A binder to this site on an ASCH domain-containing protein from Lachnospiraceae faced a mixed chemical problem: acidic and basic side chains lay among aliphatic and aromatic ones, spread over strands, loops and a helical stretch. Covering such a surface meant burying nonpolar atoms without stranding polar groups. The binder was a nanobody of 115 residues, numbered here sequentially along the chain, as is the target, rather than by an antibody scheme.

Target sequence: MDGLIVKKRWLNLILSGKKTIEIRGSNTKKIGQTIYLLESGTNLVKGTCIIDSTYPISCSDWSEEREKHCVDISYSELKKRYKRPHAWVLRNVKLTEEEWKYEHPKGAIIWVKDVMPAYELQTGYIDVILRNNM

Starting nanobody: QVQLQESGGGLVQAGGSLRLSCAASGSPVSGNSVTWYRQAPGKQREWVATMNYDGSLNYASSVEGRFTLSRDNAKNTVYLQMNSLKPEDTAVYYCNLARKANSYWGQGTQVTVSS

The predicted pose of the binder on its target:
């Protein structure tokens, strides 16, 4: 199962249910499937969600959806950062019962493919975990 | 008001085919995201396939190569062609239309695959 890397401040808003729209600079193909929510910088899995849909977000959308995206800059400032900003609509956000460490691939900044527990080195234990969790 | 009507479900033998339809009113299917989900008895709802706002197609690994999404804009309908059906495909199939931050659900159509 793939994981989305999110900065702690925004991840906390997502996990609380306040932020239901994530803002990114591009589209994604991972719509409809369950993904992990990964905290940037700590290598923690903190939850799961579904990306319900995506769309390019317009100036009127930006104003209308302010309470959902929780980003306090103007649309003109947003456009300075992203040529074509996209809304990723999040649904079915669930917190993990306990946070756990995942193996962070070098250079990953947006996505981690096939998120694995950090202790994958001892094959017998890891194989049992993967079989039971998959 | 946006409304969705699924149809095309039924009883079919393993290896058979069905075509599901999701007919929309109150919103075009073109330019929006249309997703099929399914739910078997005693299981959680699972994602099957998505036609995104830009027309791109994505499939769950369990159905890729067997199921095909298509669209008829004149009928405002998205189709799920299901081939090589297996008993594991038995479920209620739901259509979801997502128009920006809002989504709409149909009532579902039953698919039963017998061995």
């Amino acid at each position: 199962m793939d994981g989305l890397i999110v900065k702690k401040r925004w991840l906390n808003l997502i996990l609380s249910g306040k932020k239901t729209i994530e803002i990114r600079g591009s589209n994604t193909k991972k719509i409809g499937q369950t993904i992990y929510l990964l905290e940037s910088g700590t290598n923690l899995v903190k939850g799961t969600c579904i990306i319900d849909s995506t769309y390019p977000i317009s100036c009127s959308d930006w104003s209308e959806e302010r309470e959902k995206h929780c980003v306090d800059i103007s649309y003109s400032e947003l456009k300075k950062r992203y040529k074509r900003p996209h809304a990723w609509v999040l649904r079915n956000v669930k917190l993990t019962e306990e946070e756990w460490k995942y193996e962070h691939p070098k250079g990953a900044i947006i996505w981690v493919k096939d998120v694995m527990p950090a202790y994958e080195l001892q094959t017998g234990y890891i194989d049992v975990i993967l079989r039971n969790n998959m | 008001q946006v409304q969705l009507q699924e149809s095309g479900g039924g009883l079919v033998q393993a290896g058979g085919s069905l075509r599901l339809s999701c007919a929309a009113s109150g919103s075009p299917v073109s330019g929006n995201s249309v997703t099929w989900y399914r739910q078997a008895p005693g299981k959680q709802r699972e994602w099957v396939a998505t036609m995104n706002y830009d027309g791109s197609l994505n499939y769950a690994s369990s159905v890729e190569g067997r199921f095909t999404l298509s669209r008829d804009n004149a009928k405002n309908t998205v189709y799920l062609q299901m081939n090589s059906l297996k008993p594991e495909d038995t479920a209620v199939y739901y259509c979801n239309l997502a128009r920006k931050a809002n989504s709409y659900w149909g009532q579902g159509t039953q698919v039963t695959v017998s061995s």

All structures and binding effects described here were computed, and however reasonable they look, none was measured.

In the starting model, the binder's CDR2 lay across the target's Asn27, Lys29, Ile31, Thr54 to Pro56 and His86. Lys100 in CDR3 reached the target's Asp61, while framework Tyr37 and Trp47 met Arg91 and Gly32/Gln33, respectively. Each step tested one replacement against the working design, the best obtained up to then.

The first step, S103D in CDR3, was far inferior by the score. Ser103 had only grazed the target's Asp52, whereas the aspartate formed a salt bridge with its Arg91. The binder's Tyr37, however, traded its hydrogen bond to Arg91 for one to Asp52, among other shifts. The new carboxylate may have competed for the arginine while sitting uncomfortably near another acid.

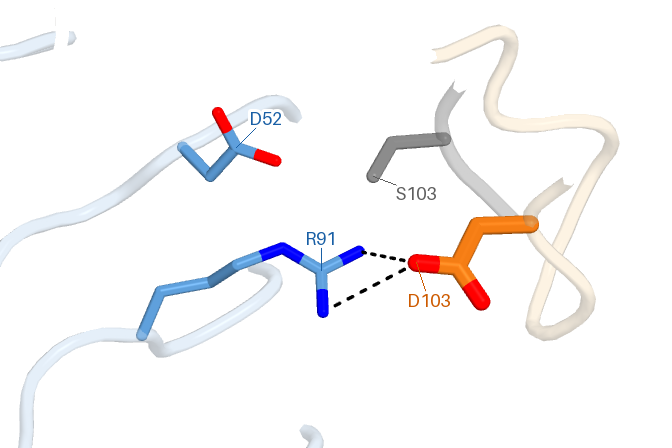
S103D near Asp52 and Arg91, with the old side chain in gray, the new one in orange and target residues in blue. The close-ups each come from a single predicted structure, whose polar contacts are dashed; a bond that most other predictions lack is treated as absent in the text.

Y53F in CDR2 was inferior to the working design. Tyr53 had packed against the target's Thr54, Tyr55, Pro56 and His86 and hydrogen-bonded to that histidine. Phenylalanine kept the packing and added Asn27, but the hydrogen bond vanished, as did one from the binder's Lys100 backbone to the target's Ser53. The hydroxyl apparently contributed something beyond the ring.

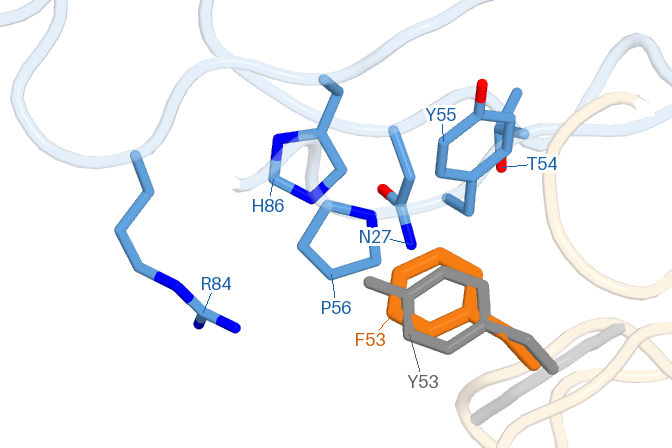
Y53F among the target's Asn27, Thr54, Tyr55, Pro56, Arg84 and His86.

With K100Q in CDR3, the design became markedly inferior. The lysine had lain along the target's Tyr55, formed a salt bridge with Asp61 and bonded through its backbone to Ser53. Shorter, neutral glutamine scarcely reached Tyr55 or Asp61, suggesting that both length and charge mattered.

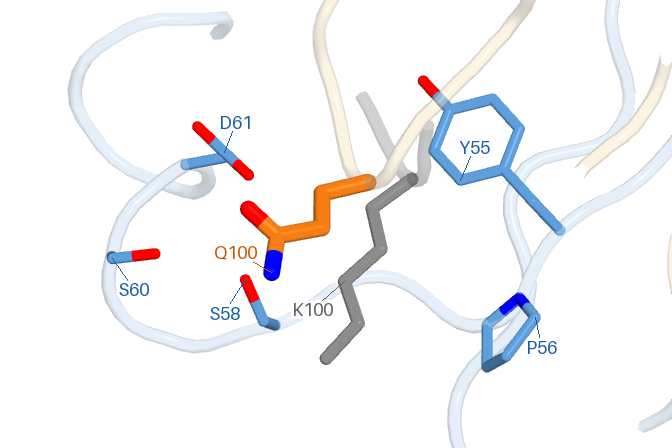
K100Q near the target's Tyr55, Pro56 and Asp61, with the old binder laid onto the new pose.

Y53H was also far inferior by the score. Histidine hydrogen-bonded to the backbone of the target's Thr54 but gave up the tyrosine's packing and its bond to His86, and the binder's neighbouring Asn52 lost its bond to Thr54. The smaller, more polar ring probably could not fill this patch.

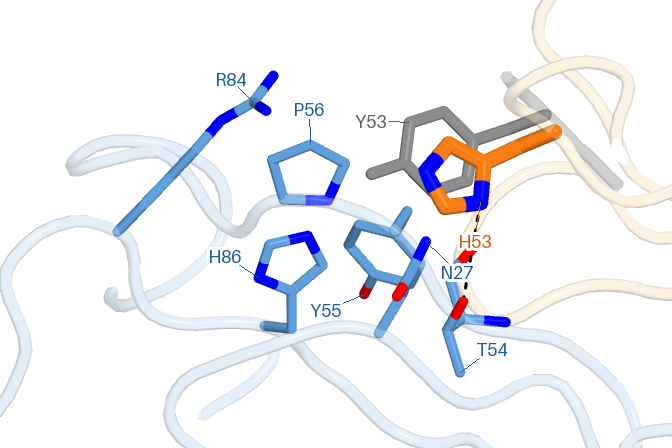
Y53H with the target's Thr54, Tyr55, Pro56 and His86.

T50W in CDR2 gave an inferior design. Threonine had rested on the target's Ile31, and tryptophan covered both Ile31 and Lys29. Meanwhile the binder's Trp47, Asn52 and Tyr53 lost packing against Gln33, Ile31 and Thr54, respectively, as though the bulky indole had displaced its neighbours.

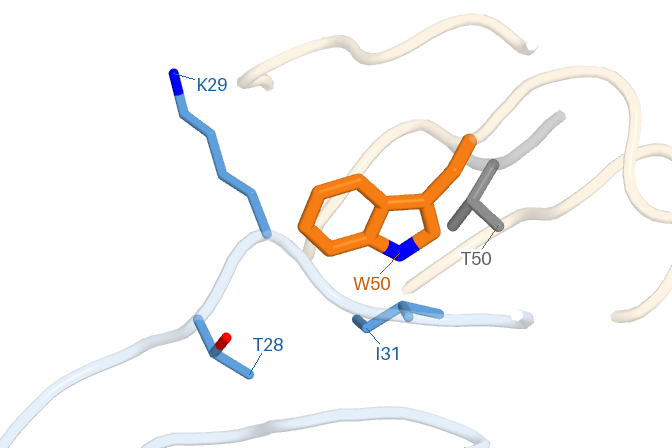
T50W beside the target's Thr28, Lys29 and Ile31.

The score placed Y53R as much inferior. Where tyrosine had packed and hydrogen-bonded, the arginine variant yielded no reliable binding pose, so no new contacts could be read. A flexible cation was plausibly a poor substitute for a rigid ring.

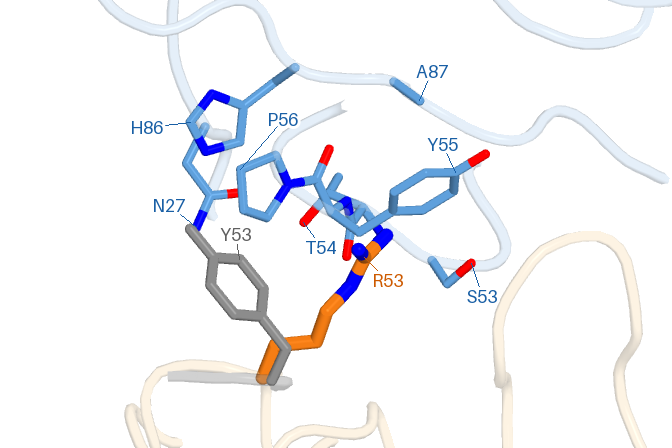
Y53R near the target's Thr54, Tyr55, Pro56 and His86, with the variant laid onto the earlier design's pose.

A98R in CDR3 proved superior and entered the working design. Alanine had made only glancing contact with the target's Asp52 and Ser53, while arginine formed a salt bridge with Asp52 and packed against Val89. Its long stem and charged tip seemed to suit a hydrophobic residue lying beside an acid. The binder also gained hydrogen bonds from Tyr37 to Asp52 and from Asn52 to the Thr54 backbone, plus packing of Ala101 on Lys68. The Trp47 contact with Gln33 and the Lys100 backbone bond to Ser53 disappeared, so neither appeared essential.

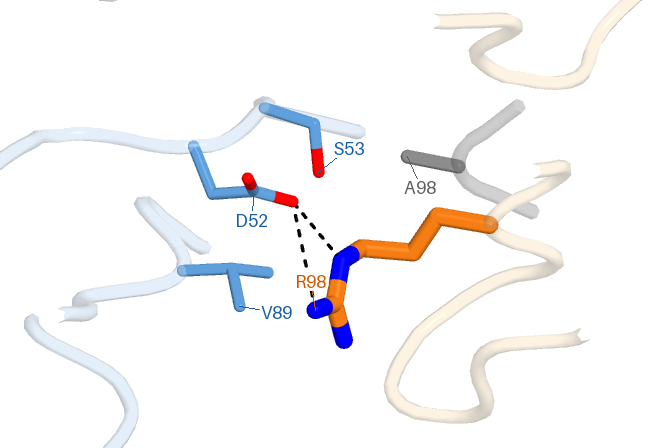
A98R with the target's Asp52, Ser53 and Val89.

Y53R, repeated with Arg98 in place, was again far inferior. The tyrosine, which by now also touched the target's Asn27, gave way to a variant that could not be placed with confidence. The added salt bridge evidently did not compensate.

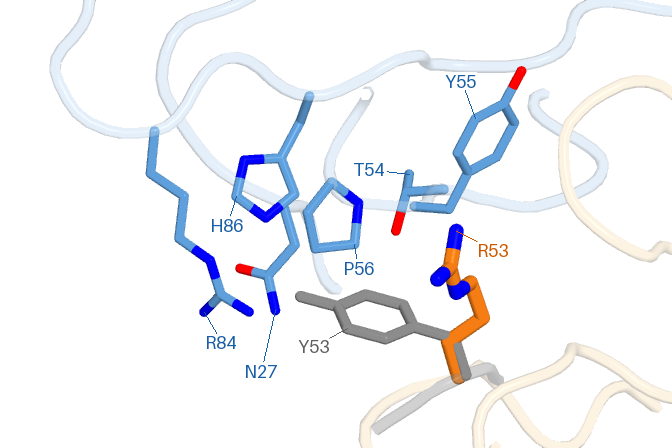
Y53R in the Arg98 design, near the target's Asn27, Thr54, Tyr55, Pro56 and His86.

In CDR1, S33T was inferior by the score. Serine had just brushed the target's Asp52 and Ser53, and threonine packed against Ser53 with no contact lost elsewhere. The contacts did not explain this result.

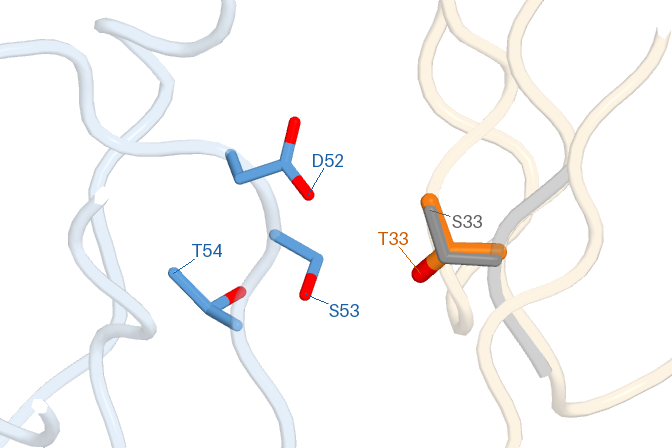
S33T beside the target's Asp52, Ser53 and Thr54.

A101G in CDR3 likewise came out inferior. The alanine's packing on the target's Lys68 was exchanged for backbone hydrogen bonds to Glu65 and Lys68. Such bonds must compete with water, and they may not have repaid the lost methyl group and the extra flexibility of glycine.

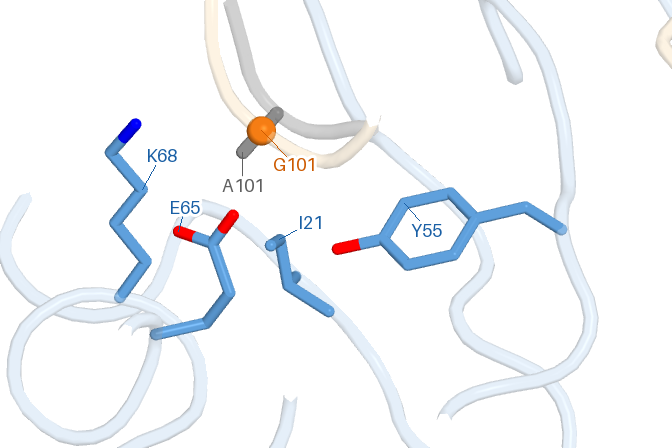
A101G near the target's Ile21, Tyr55, Glu65 and Lys68.

N52T in CDR2 was inferior by a wide margin. Asparagine had packed on the target's Ile31 and hydrogen-bonded to both the backbone and side chain of Thr54; threonine retained only the packing. Elsewhere, the binder's Arg98 gained contact with Ser53 and Ala101 left Lys68. The amide's reach and paired bonds were probably what threonine could not reproduce.

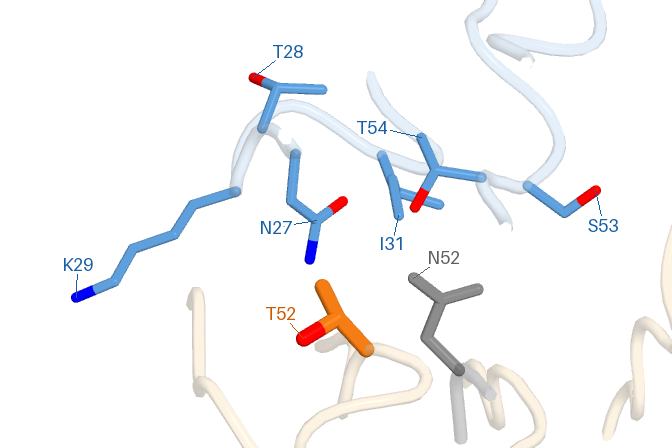
N52T with the target's Ile31, Ser53 and Thr54.

R98Y made the design far inferior. Tyrosine preserved the arginine's packing on the target's Val89 and added Tyr55, but forfeited the salt bridge to Asp52. This pointed to charge, more than bulk, as the benefit of Arg98.

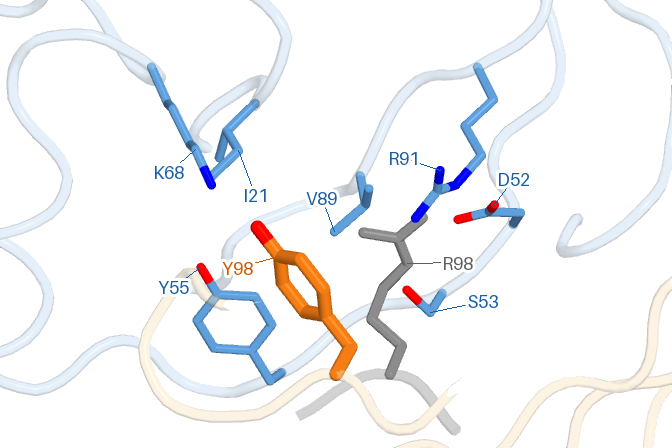
R98Y among the target's Asp52, Tyr55, Val89 and Arg91.

By the score, Y53M was greatly inferior. With the tyrosine's ring and its bond to the target's His86 removed, no trustworthy pose emerged. Hydrophobicity alone seemed insufficient, since phenylalanine had been the least damaging replacement here.

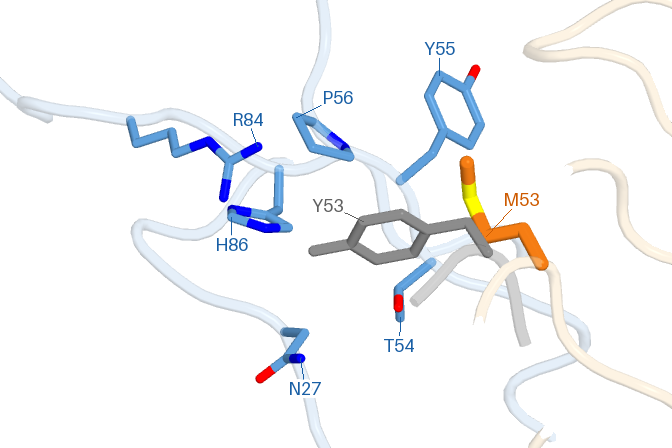
Y53M near the target's Asn27, Thr54, Tyr55, Pro56 and His86.

A101V was superior and joined Arg98 in the working design. Alanine had packed only on the target's Lys68, whereas valine also reached Ile21, Tyr55 and Glu65, and the binder's Arg98 settled against Asp52. The progression from glycine through alanine to valine suggested a hollow that rewarded nonpolar filling, partly walled by the carbon stems of charged residues.

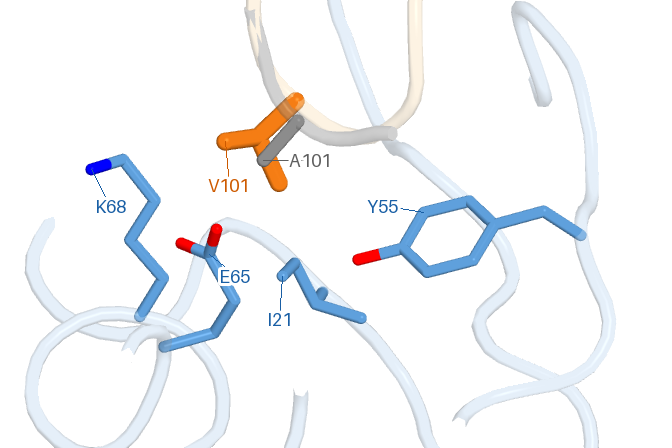
A101V among the target's Ile21, Tyr55, Glu65 and Lys68.

N58F in CDR2 was superior by the score and was kept as well. In the working design, Asn58 had hardly met the target's Lys29 and Ile31, and phenylalanine packed against both. The ring presumably covered the isoleucine and the lysine's aliphatic stem, and unlike tryptophan at position 50, it cost no neighbouring contacts.

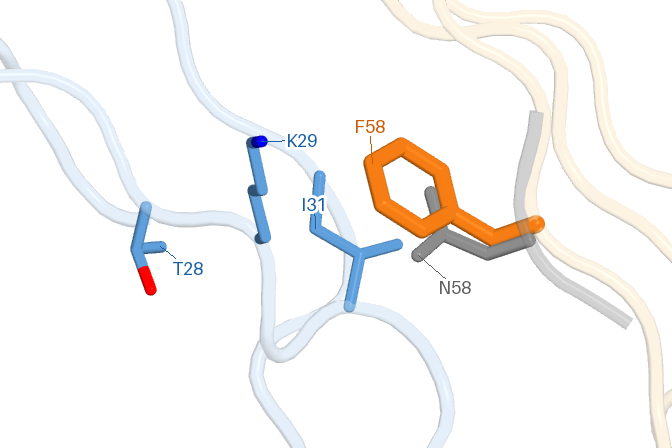
N58F beside the target's Thr28, Lys29 and Ile31.

The best design overall carried N58F/A98R/A101V. It was far superior to the start by the score, and its interface was predicted with confidence.

Final nanobody: QVQLQESGGGLVQAGGSLRLSCAASGSPVSGNSVTWYRQAPGKQREWVATMNYDGSLFYASSVEGRFTLSRDNAKNTVYLQMNSLKPEDTAVYYCNLRRKVNSYWGQGTQVTVSS

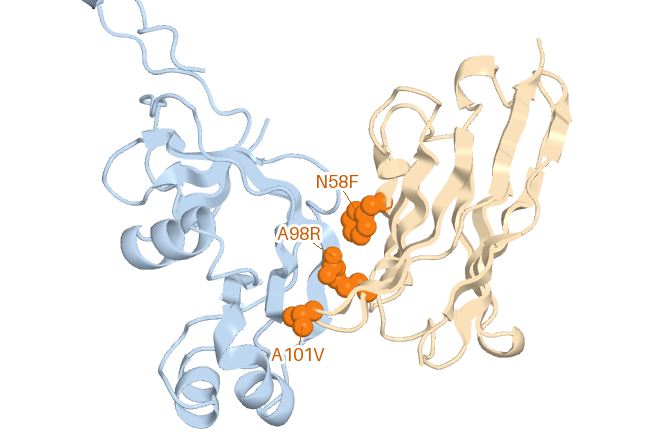
The whole final complex, with the target in pale blue, the binder in pale orange and side chains that differ from the start as orange spheres.

For this target, the predictions favored a binder with Tyr53 lying on the Thr54 to Pro56 stretch and bonding to His86, supported by Asn52 bonding to Thr54. They favored two long cations in CDR3, Arg98 for the target's Asp52 and Lys100 for its Asp61. Nonpolar additions were favored where there seemed to be room: valine at binder position 101 against Ile21, Glu65 and Lys68, and phenylalanine at 58 over Lys29 and Ile31. The binder's Tyr37, Trp47 and Asp54 contributed modelled contacts but were never varied. The predictions argued against neutralizing either cation, replacing Tyr53 or Asn52, enlarging Thr50 to tryptophan or Ser33 to threonine, and placing glycine at 101 or aspartate at 103.